Side-chain substitutions in a nanobody designed against an Azospirillum glyoxalase

The target was a glyoxalase from Azospirillum: MSDQTVIHPPSGTGILIAVGGAEDGLIDQHFGQAEEFLVYALEPGGGRLIERRFIAVHSRGGEDRRATIVRMLGDCRALLVAKVGEAPRKLLADAGIEATDRFAGRSVEAALAELAMTA

The starting binder was a nanobody of 124 residues: EVQLVESGGGVVQPGGSLRLSCAASGFTFSRSAMYWYRQAAGIERELIASINIGGRPNYVDSVKGRFTISRDNSENTMYLQMNSLRAEDTGLYYCAALEITISPGGYIRLNDYWGQGTLVTVSS

A model of the two together, with the target as the first chain:
């Protein structure tokens, strides 16, 4: 019964942003299709990739896929995907994770740079 | 109340030009990414151009070289200059905004706003 539900960010890490699998550096995976999340730390001017998290690694028997995602991204403050429905958006928001599809088709680099401008 | 009001649409011949404007109020324009979307009949709304908080534009391939997006933070207004218009540019053009707020504690709020659209018709 370990507490592997919490992912500890590296020391000195700022605000964490998850991106649903980013093929060719583009935000092109739908929430319902993503099998991994790339986790970035926001820095001046953009973001730095710190790790990849796979749903299969975090799955537990009997746990719903959406519940696994909420748990495995518990240290993240936003999730960028190509498409996300209202129900998963609300579920993530209740856990403090702002999910959006407004960056669909954009490069991860450009999306993170824009978020970093407001940090 | 938040408002995004598009203007400048109309009927134009192929090869012609139009300049669209989007006047914004009720949110922090200077901390928002701004977008132009286009919707042709029977098709889902598509992004055609964006301009980030720092003023860097981005375009889809079909409009590169013909359309120019710009913003004026002192007027809370975004523009789209459309040149060399073609029949396939016909559609309803929407202004959209993404206001980005990071609160104490690092929580992020992303507020989406949409205008009502302005019609552009390119016909002989």
């Amino acid at each position: 019964m370990s507490d592997q539900t919490v992912i500890h960010p590296p020391s000195g890490t700022g605000i964490l942003i998850a991106v649903g699998g980013a093929e060719d550096g583009l935000i092109d995976q739908h929430f319902g299709q993503a099998e991994e999340f790339l986790v970035y730390a926001l820095e001046p001017g953009g973001g730095r990739l710190i790790e990849r998290r796979f749903i299969a690694v975090h799955s537990r028997g009997g746990e719903d896929r959406r519940a696994t995602i909420v748990r495995m991204l518990g240290d993240c403050r936003a999730l960028l995907v190509a498409k996300v429905g209202e129900a998963p958006r609300k579920l993530l928001a209740d856990a403090g994770i702002e999910a959006t599809d407004r960056f669909a088709g954009r490069s991860v680099e450009a999306a993170l740079a824009e978020l970093a401008m407001t940090a | 109340e938040v408002q995004l009001v598009e203007s400048g649409g109309g009927v134009v011949q192929p090869g012609g030009s139009l300049r669209l404007s989007c006047a914004a109020s009720g949110f922090t324009f200077s901390r928002s990414a701004m977008y132009w979307y286009r919707q042709a009949a029977g098709i889902e709304r598509e992004l055609i151009a964006s301009i980030n908080i720092g003023g860097r534009p981005n375009y889809v391939d079909s409009v590169k070289g013909r359309f120019t997006i710009s913003r004026d933070n002192s007027e809370n207004t975004m523009y789209l200059q459309m040149n060399s218009l073609r029949a396939e540019d016909t559609g309803l053009y929407y202004c959209a905004a993404l206001e980005i707020t990071i609160s104490p504690g690092g929580y992020i709020r992303l507020n989406d706003y949409w205008g009502q659209g302005t019609l552009v018709t390119v016909s002989s």

The site on the target combined a helical stretch (E114, L115, M117, T118), strand residues (I15, A78, E98, T100) and loop residues (T13, R77, R102, F103). It offered nonpolar surface interspersed with charges, which the binder met mainly through its third complementarity-determining loop, CDR3. Numbering runs sequentially along each chain and follows no antibody scheme. Every structure and binding effect described here was computed, not measured. Each design was built on the best one so far, called the working design.

The first design combined I100N and G106E in CDR3. Binder I100 had rested against target L115 and T118, while G106 had only grazed target I15 and R77. When the pair was introduced, predicted binding was greatly weakened, and no reliable pose emerged. A polar amide probably suited the helix surface poorly, though the new glutamate could also have been responsible.

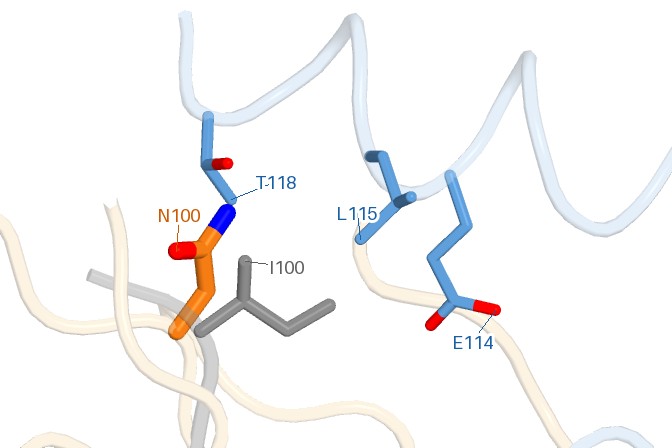
I100N is overlaid on the earlier pose, with the old side chain gray, the new one orange, and target E114, L115 and T118 blue. Each close-up shows one of several predicted models, with close polar atoms joined by dashes; only those that persist from model to model count as bonds in the text.

G54R replaced a CDR2 glycine that lightly brushed target M117. This binder was expected to bind about as avidly as the working design, and it was not kept. The arginine also just brushed M117, apparently finding room but no useful partner.

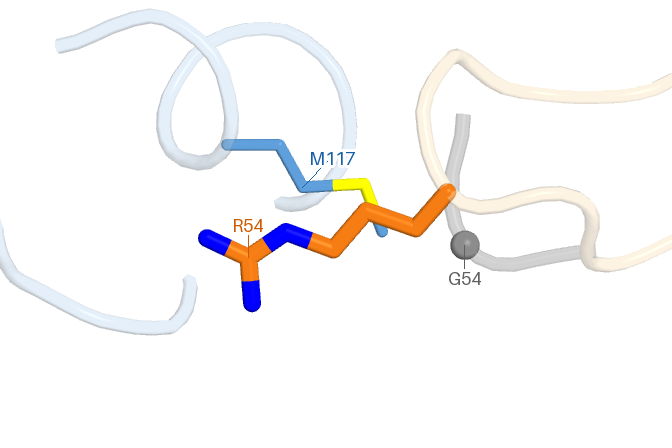
G54R is shown beside target M117.

I102N and L110R came together in CDR3. Binder I102 had contacted target I15, T118 and A119, while L110 had lain against target E98 and T100, its backbone hydrogen-bonded to E98. The prediction placed the pair far below the working design, with no dependable pose. Arginine may have fitted badly against the strand, but its effect could not be separated from the asparagine's.

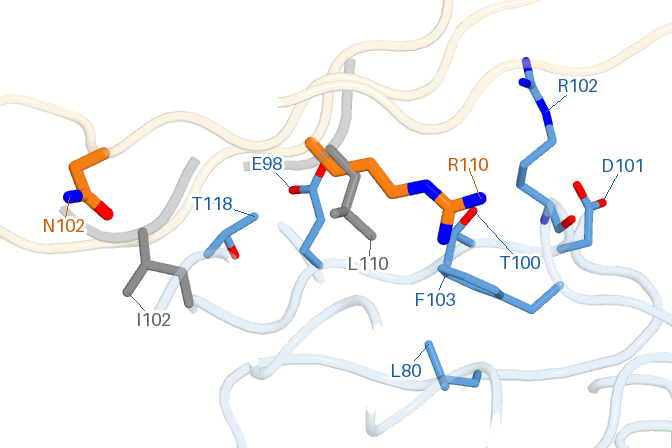
L110R and I102N are overlaid on the earlier pose near target E98, T100, R102 and T118.

The next design paired A96S, at a position skimming target R102, with I100Q, at the contact with target L115 and T118. With both introduced, modelled binding fell sharply and the binder's placement became uncertain. A polar side chain had again replaced binder I100, suggesting a need for nonpolar packing there, although A96S may have contributed.

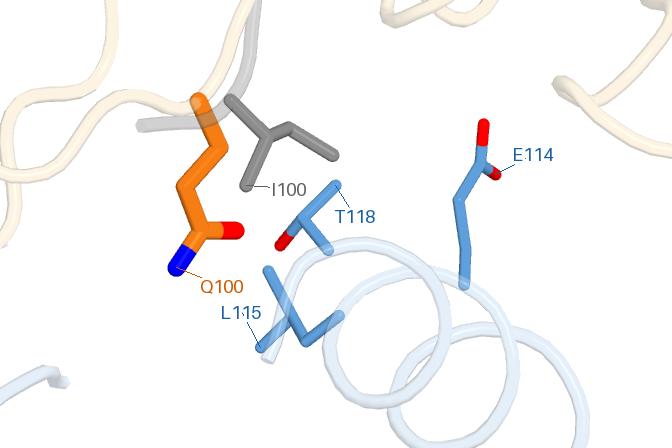
I100Q is overlaid on the earlier pose beside target E114, L115 and T118.

S50K changed a CDR2 serine in marginal contact with target R106, and L110N changed the leucine on target E98 and T100. This binder was expected to bind far less avidly than the working design and had no trustworthy pose. Repulsion between the lysine and target R106, loss of leucine packing, or both could explain this.

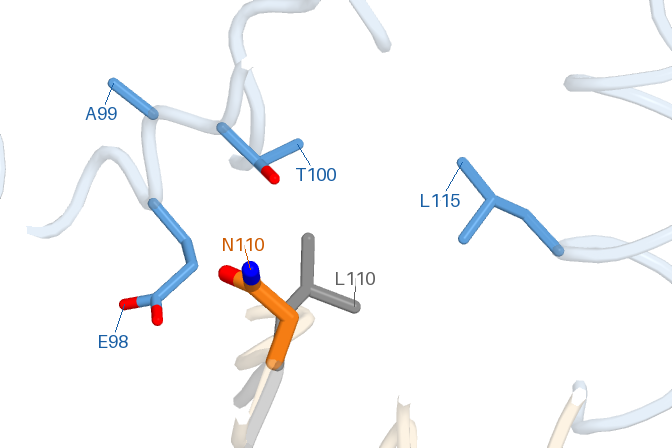
L110N is overlaid on the earlier pose near target E98, T100 and L115.

G54E returned to the glycine beside target M117. The prediction placed it below the working design and left its pose unresolved. Since arginine had been tolerated, negative charge was a likelier cause than size, perhaps through repulsion from target E114.

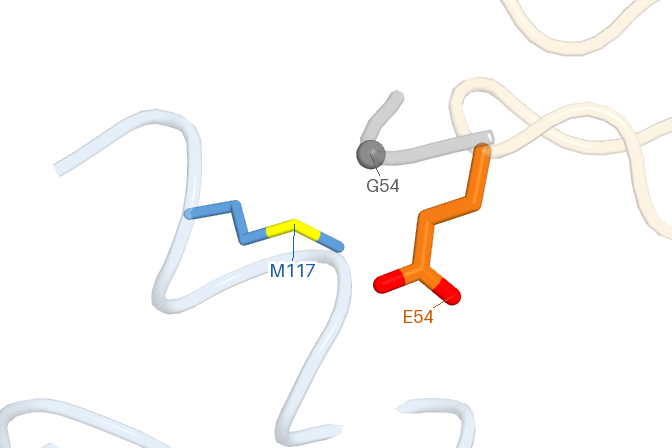
G54E is shown beside target M117.

L98Q altered the CDR3 leucine nestled against target R102 and F103. When it was introduced, predicted binding was much weaker, and no new contacts could be assigned with confidence. An aromatic ring and the hydrocarbon stem of an arginine make good neighbours for leucine, and a polar amide probably could not fill that role.

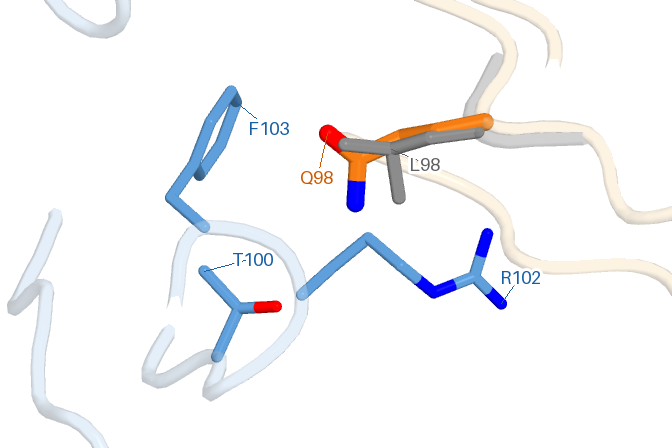
L98Q is overlaid on the earlier pose beside target T100, R102 and F103.

Y35D replaced a CDR1 tyrosine leaning on target R102, while I100K replaced the isoleucine on target L115 and T118. The resulting binder was expected to bind far less avidly than the working design, and no clear pose was found. Aspartate can pair with arginine, but any such attraction seemed outweighed by losing the ring, putting a charge on the helix, or both.

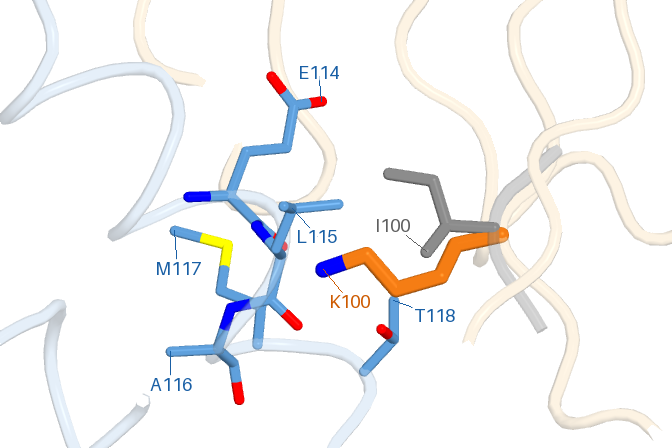
I100K is overlaid on the earlier pose along target E114 to T118.

I53W changed the CDR2 isoleucine that sat against target M117. The calculation put it far below the working design, without a settled pose. Both side chains are hydrophobic, so the bulk and shape of the indole were the likely problem.

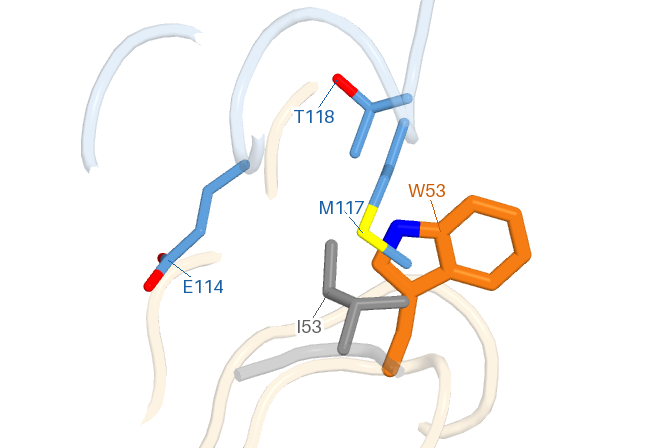
I53W is shown with target E114, M117 and T118.

A96Y and I102Y placed tyrosines where the binder had grazed target R102 and had contacted target I15, T118 and A119, respectively. Together they greatly weakened predicted binding, leaving the interface undefined. Either ring might have crowded its surroundings.

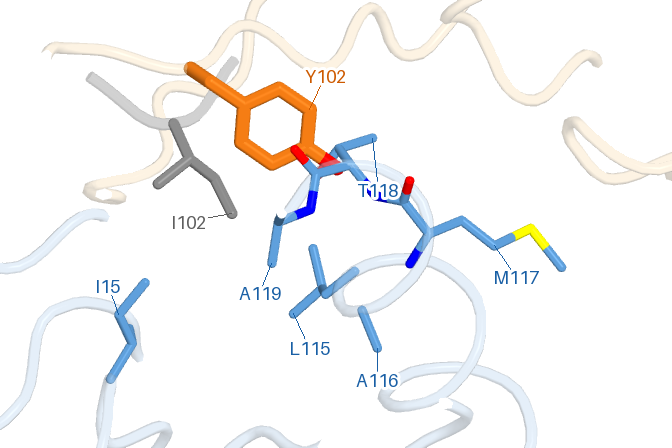
I102Y is overlaid on the earlier pose near target I15, T118 and A119.

L98E revisited the leucine on target R102 and F103. This binder was expected to bind much less avidly than the working design, and it had no reliable pose, despite the prospect of a salt bridge to R102. Taken with L98Q, this suggested that the position needed nonpolar contact more than a complementary charge.

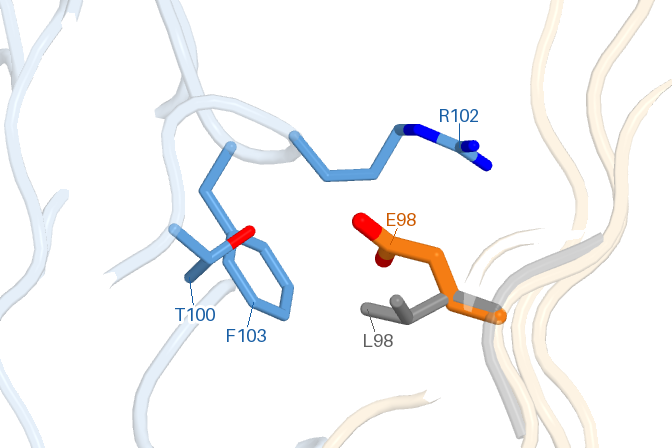
L98E is overlaid on the earlier pose beside target T100, R102 and F103.

Y107M replaced a CDR3 tyrosine lying on target R77 and G96, and L110V shortened the leucine on target E98 and T100. The prediction placed the pair far below the working design and gave no firm contacts. Both replacements were hydrophobic, so reach or shape probably mattered at one position or both.

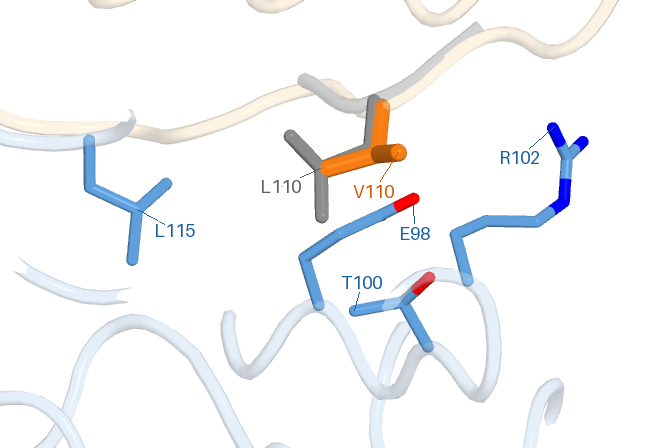
L110V is shown with target E98, T100, R102 and L115.

I102S changed only the isoleucine touching target I15, T118 and A119. Predicted binding was essentially unchanged, and the starting sequence remained the working design. The serine hydrogen-bonded to the backbone of target T118. Elsewhere, binder D112 gained a salt bridge to target R89, binder W114 met target R102, and binder Y107 left target G96. The gains may have offset the lost packing.

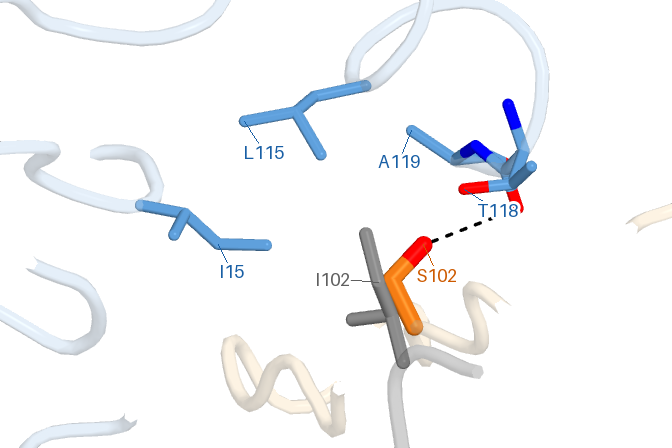
I102S is shown with target I15, L115, T118 and A119.

I108Y altered the CDR3 isoleucine set against target I15 and R77. The binder was expected to bind far less avidly than the working design and could not be placed with confidence. The space probably did not suit a large, rigid ring with a polar tip.

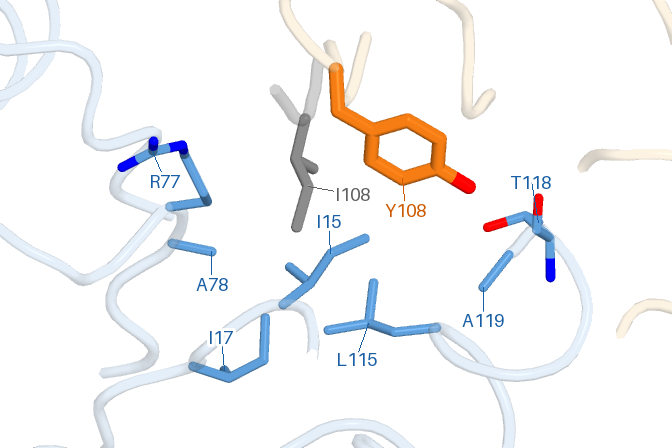
I108Y is overlaid on the earlier pose near target I15, I17, R77 and A78.

L110Y changed only the leucine on target E98 and T100. The calculation ranked it far below the working design, with no convincing pose. Tyrosine may have been too large to let the binder's backbone hydrogen-bond to the strand. A need for a close fit also agreed with the paired designs carrying arginine, asparagine or valine here.

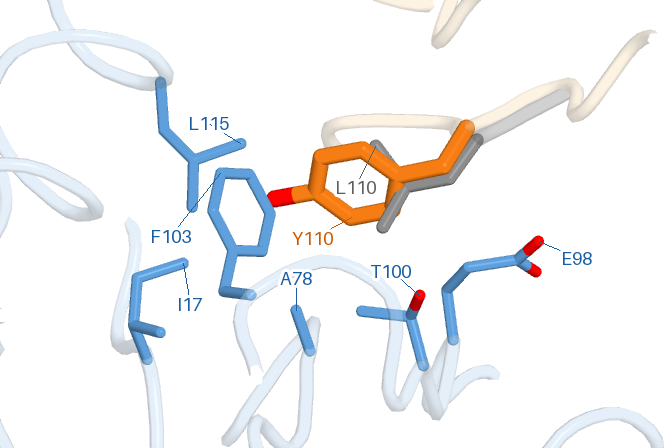
L110Y is overlaid on the earlier pose near target E98, T100, F103 and L115.

A33L enlarged a CDR1 alanine that scarcely reached target E114, and I108L reshaped the isoleucine on target I15 and R77. When both were introduced, predicted binding improved, and this became the working design. Binder L33 now rested on target F103, and L108 on target E98. Target R102 gained a hydrogen bond from binder Y37 and packing from binder W114, while binder Y107 lost its contacts with target R77 and G96. Better nonpolar fit was a plausible reason, but neither substitution could be credited alone.

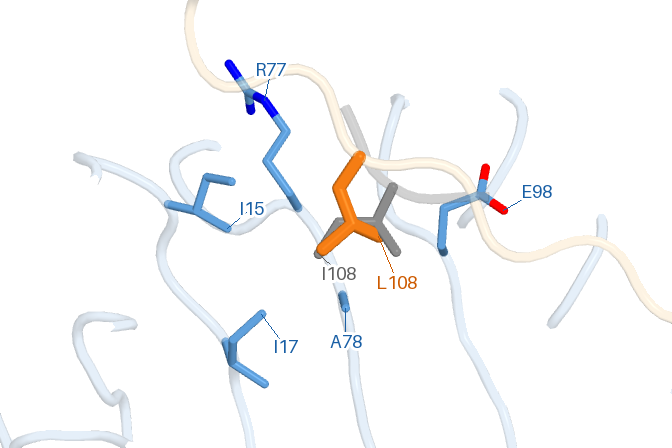
I108L is shown with target I15, R77, A78 and E98.

G105P, made on top of A33L and I108L, replaced a CDR3 glycine with no consistent target contact. This binder was expected to bind more avidly than the working design, and it was kept. The proline only grazed target T13, but neighbouring binder G106 gained a backbone-to-backbone hydrogen bond with T13. Proline restricts backbone rotation and may have held the loop in a shape suited to that bond.

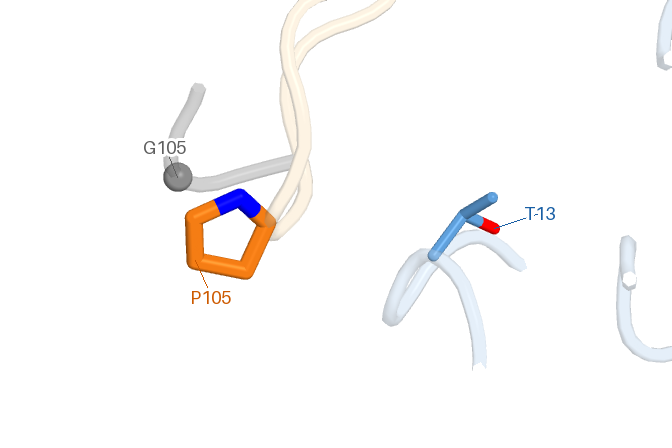
G105P is shown beside target T13.

The best design overall carried A33L, G105P and I108L, and its predicted binding was far better than that of the start: EVQLVESGGGVVQPGGSLRLSCAASGFTFSRSLMYWYRQAAGIERELIASINIGGRPNYVDSVKGRFTISRDNSENTMYLQMNSLRAEDTGLYYCAALEITISPPGYLRLNDYWGQGTLVTVSS

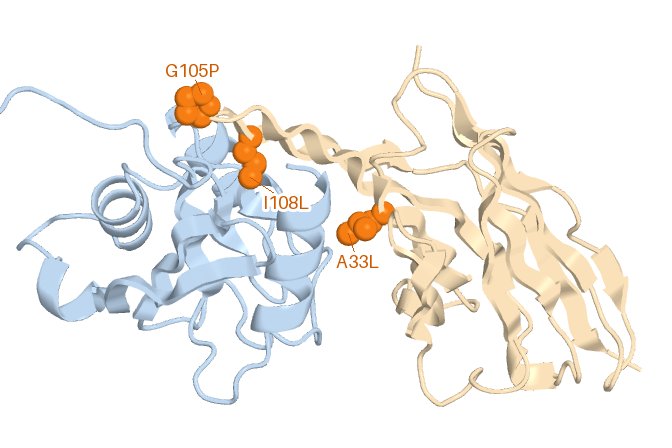
The final complex is shown with the target pale blue, the binder pale orange and the substituted side chains as orange spheres.

For this target, the predictions favored medium-sized aliphatic side chains at the centre of the interface: binder L98 on target R102 and F103, L110 on target E98 and T100, L108 on target I15, A78 and E98, and I53 on target M117. Binder I100 on target L115 and T118, and L33 on target F103, fitted the same pattern, though neither was changed alone. In the final model, binder Y35, Y37, D112 and W114 surrounded target R102, and salt bridges joined binder D112 to target R89 and R102, and binder E44 to target K83.

The predictions also favored proline at binder position 105, beside the backbone bond to target T13, and tolerated serine at 102 and arginine at 54. They argued against polar or acidic replacements for binder L98, glutamate at 54, and large aromatic rings at 53, 108 and 110, and less certainly against polar or charged side chains at 100.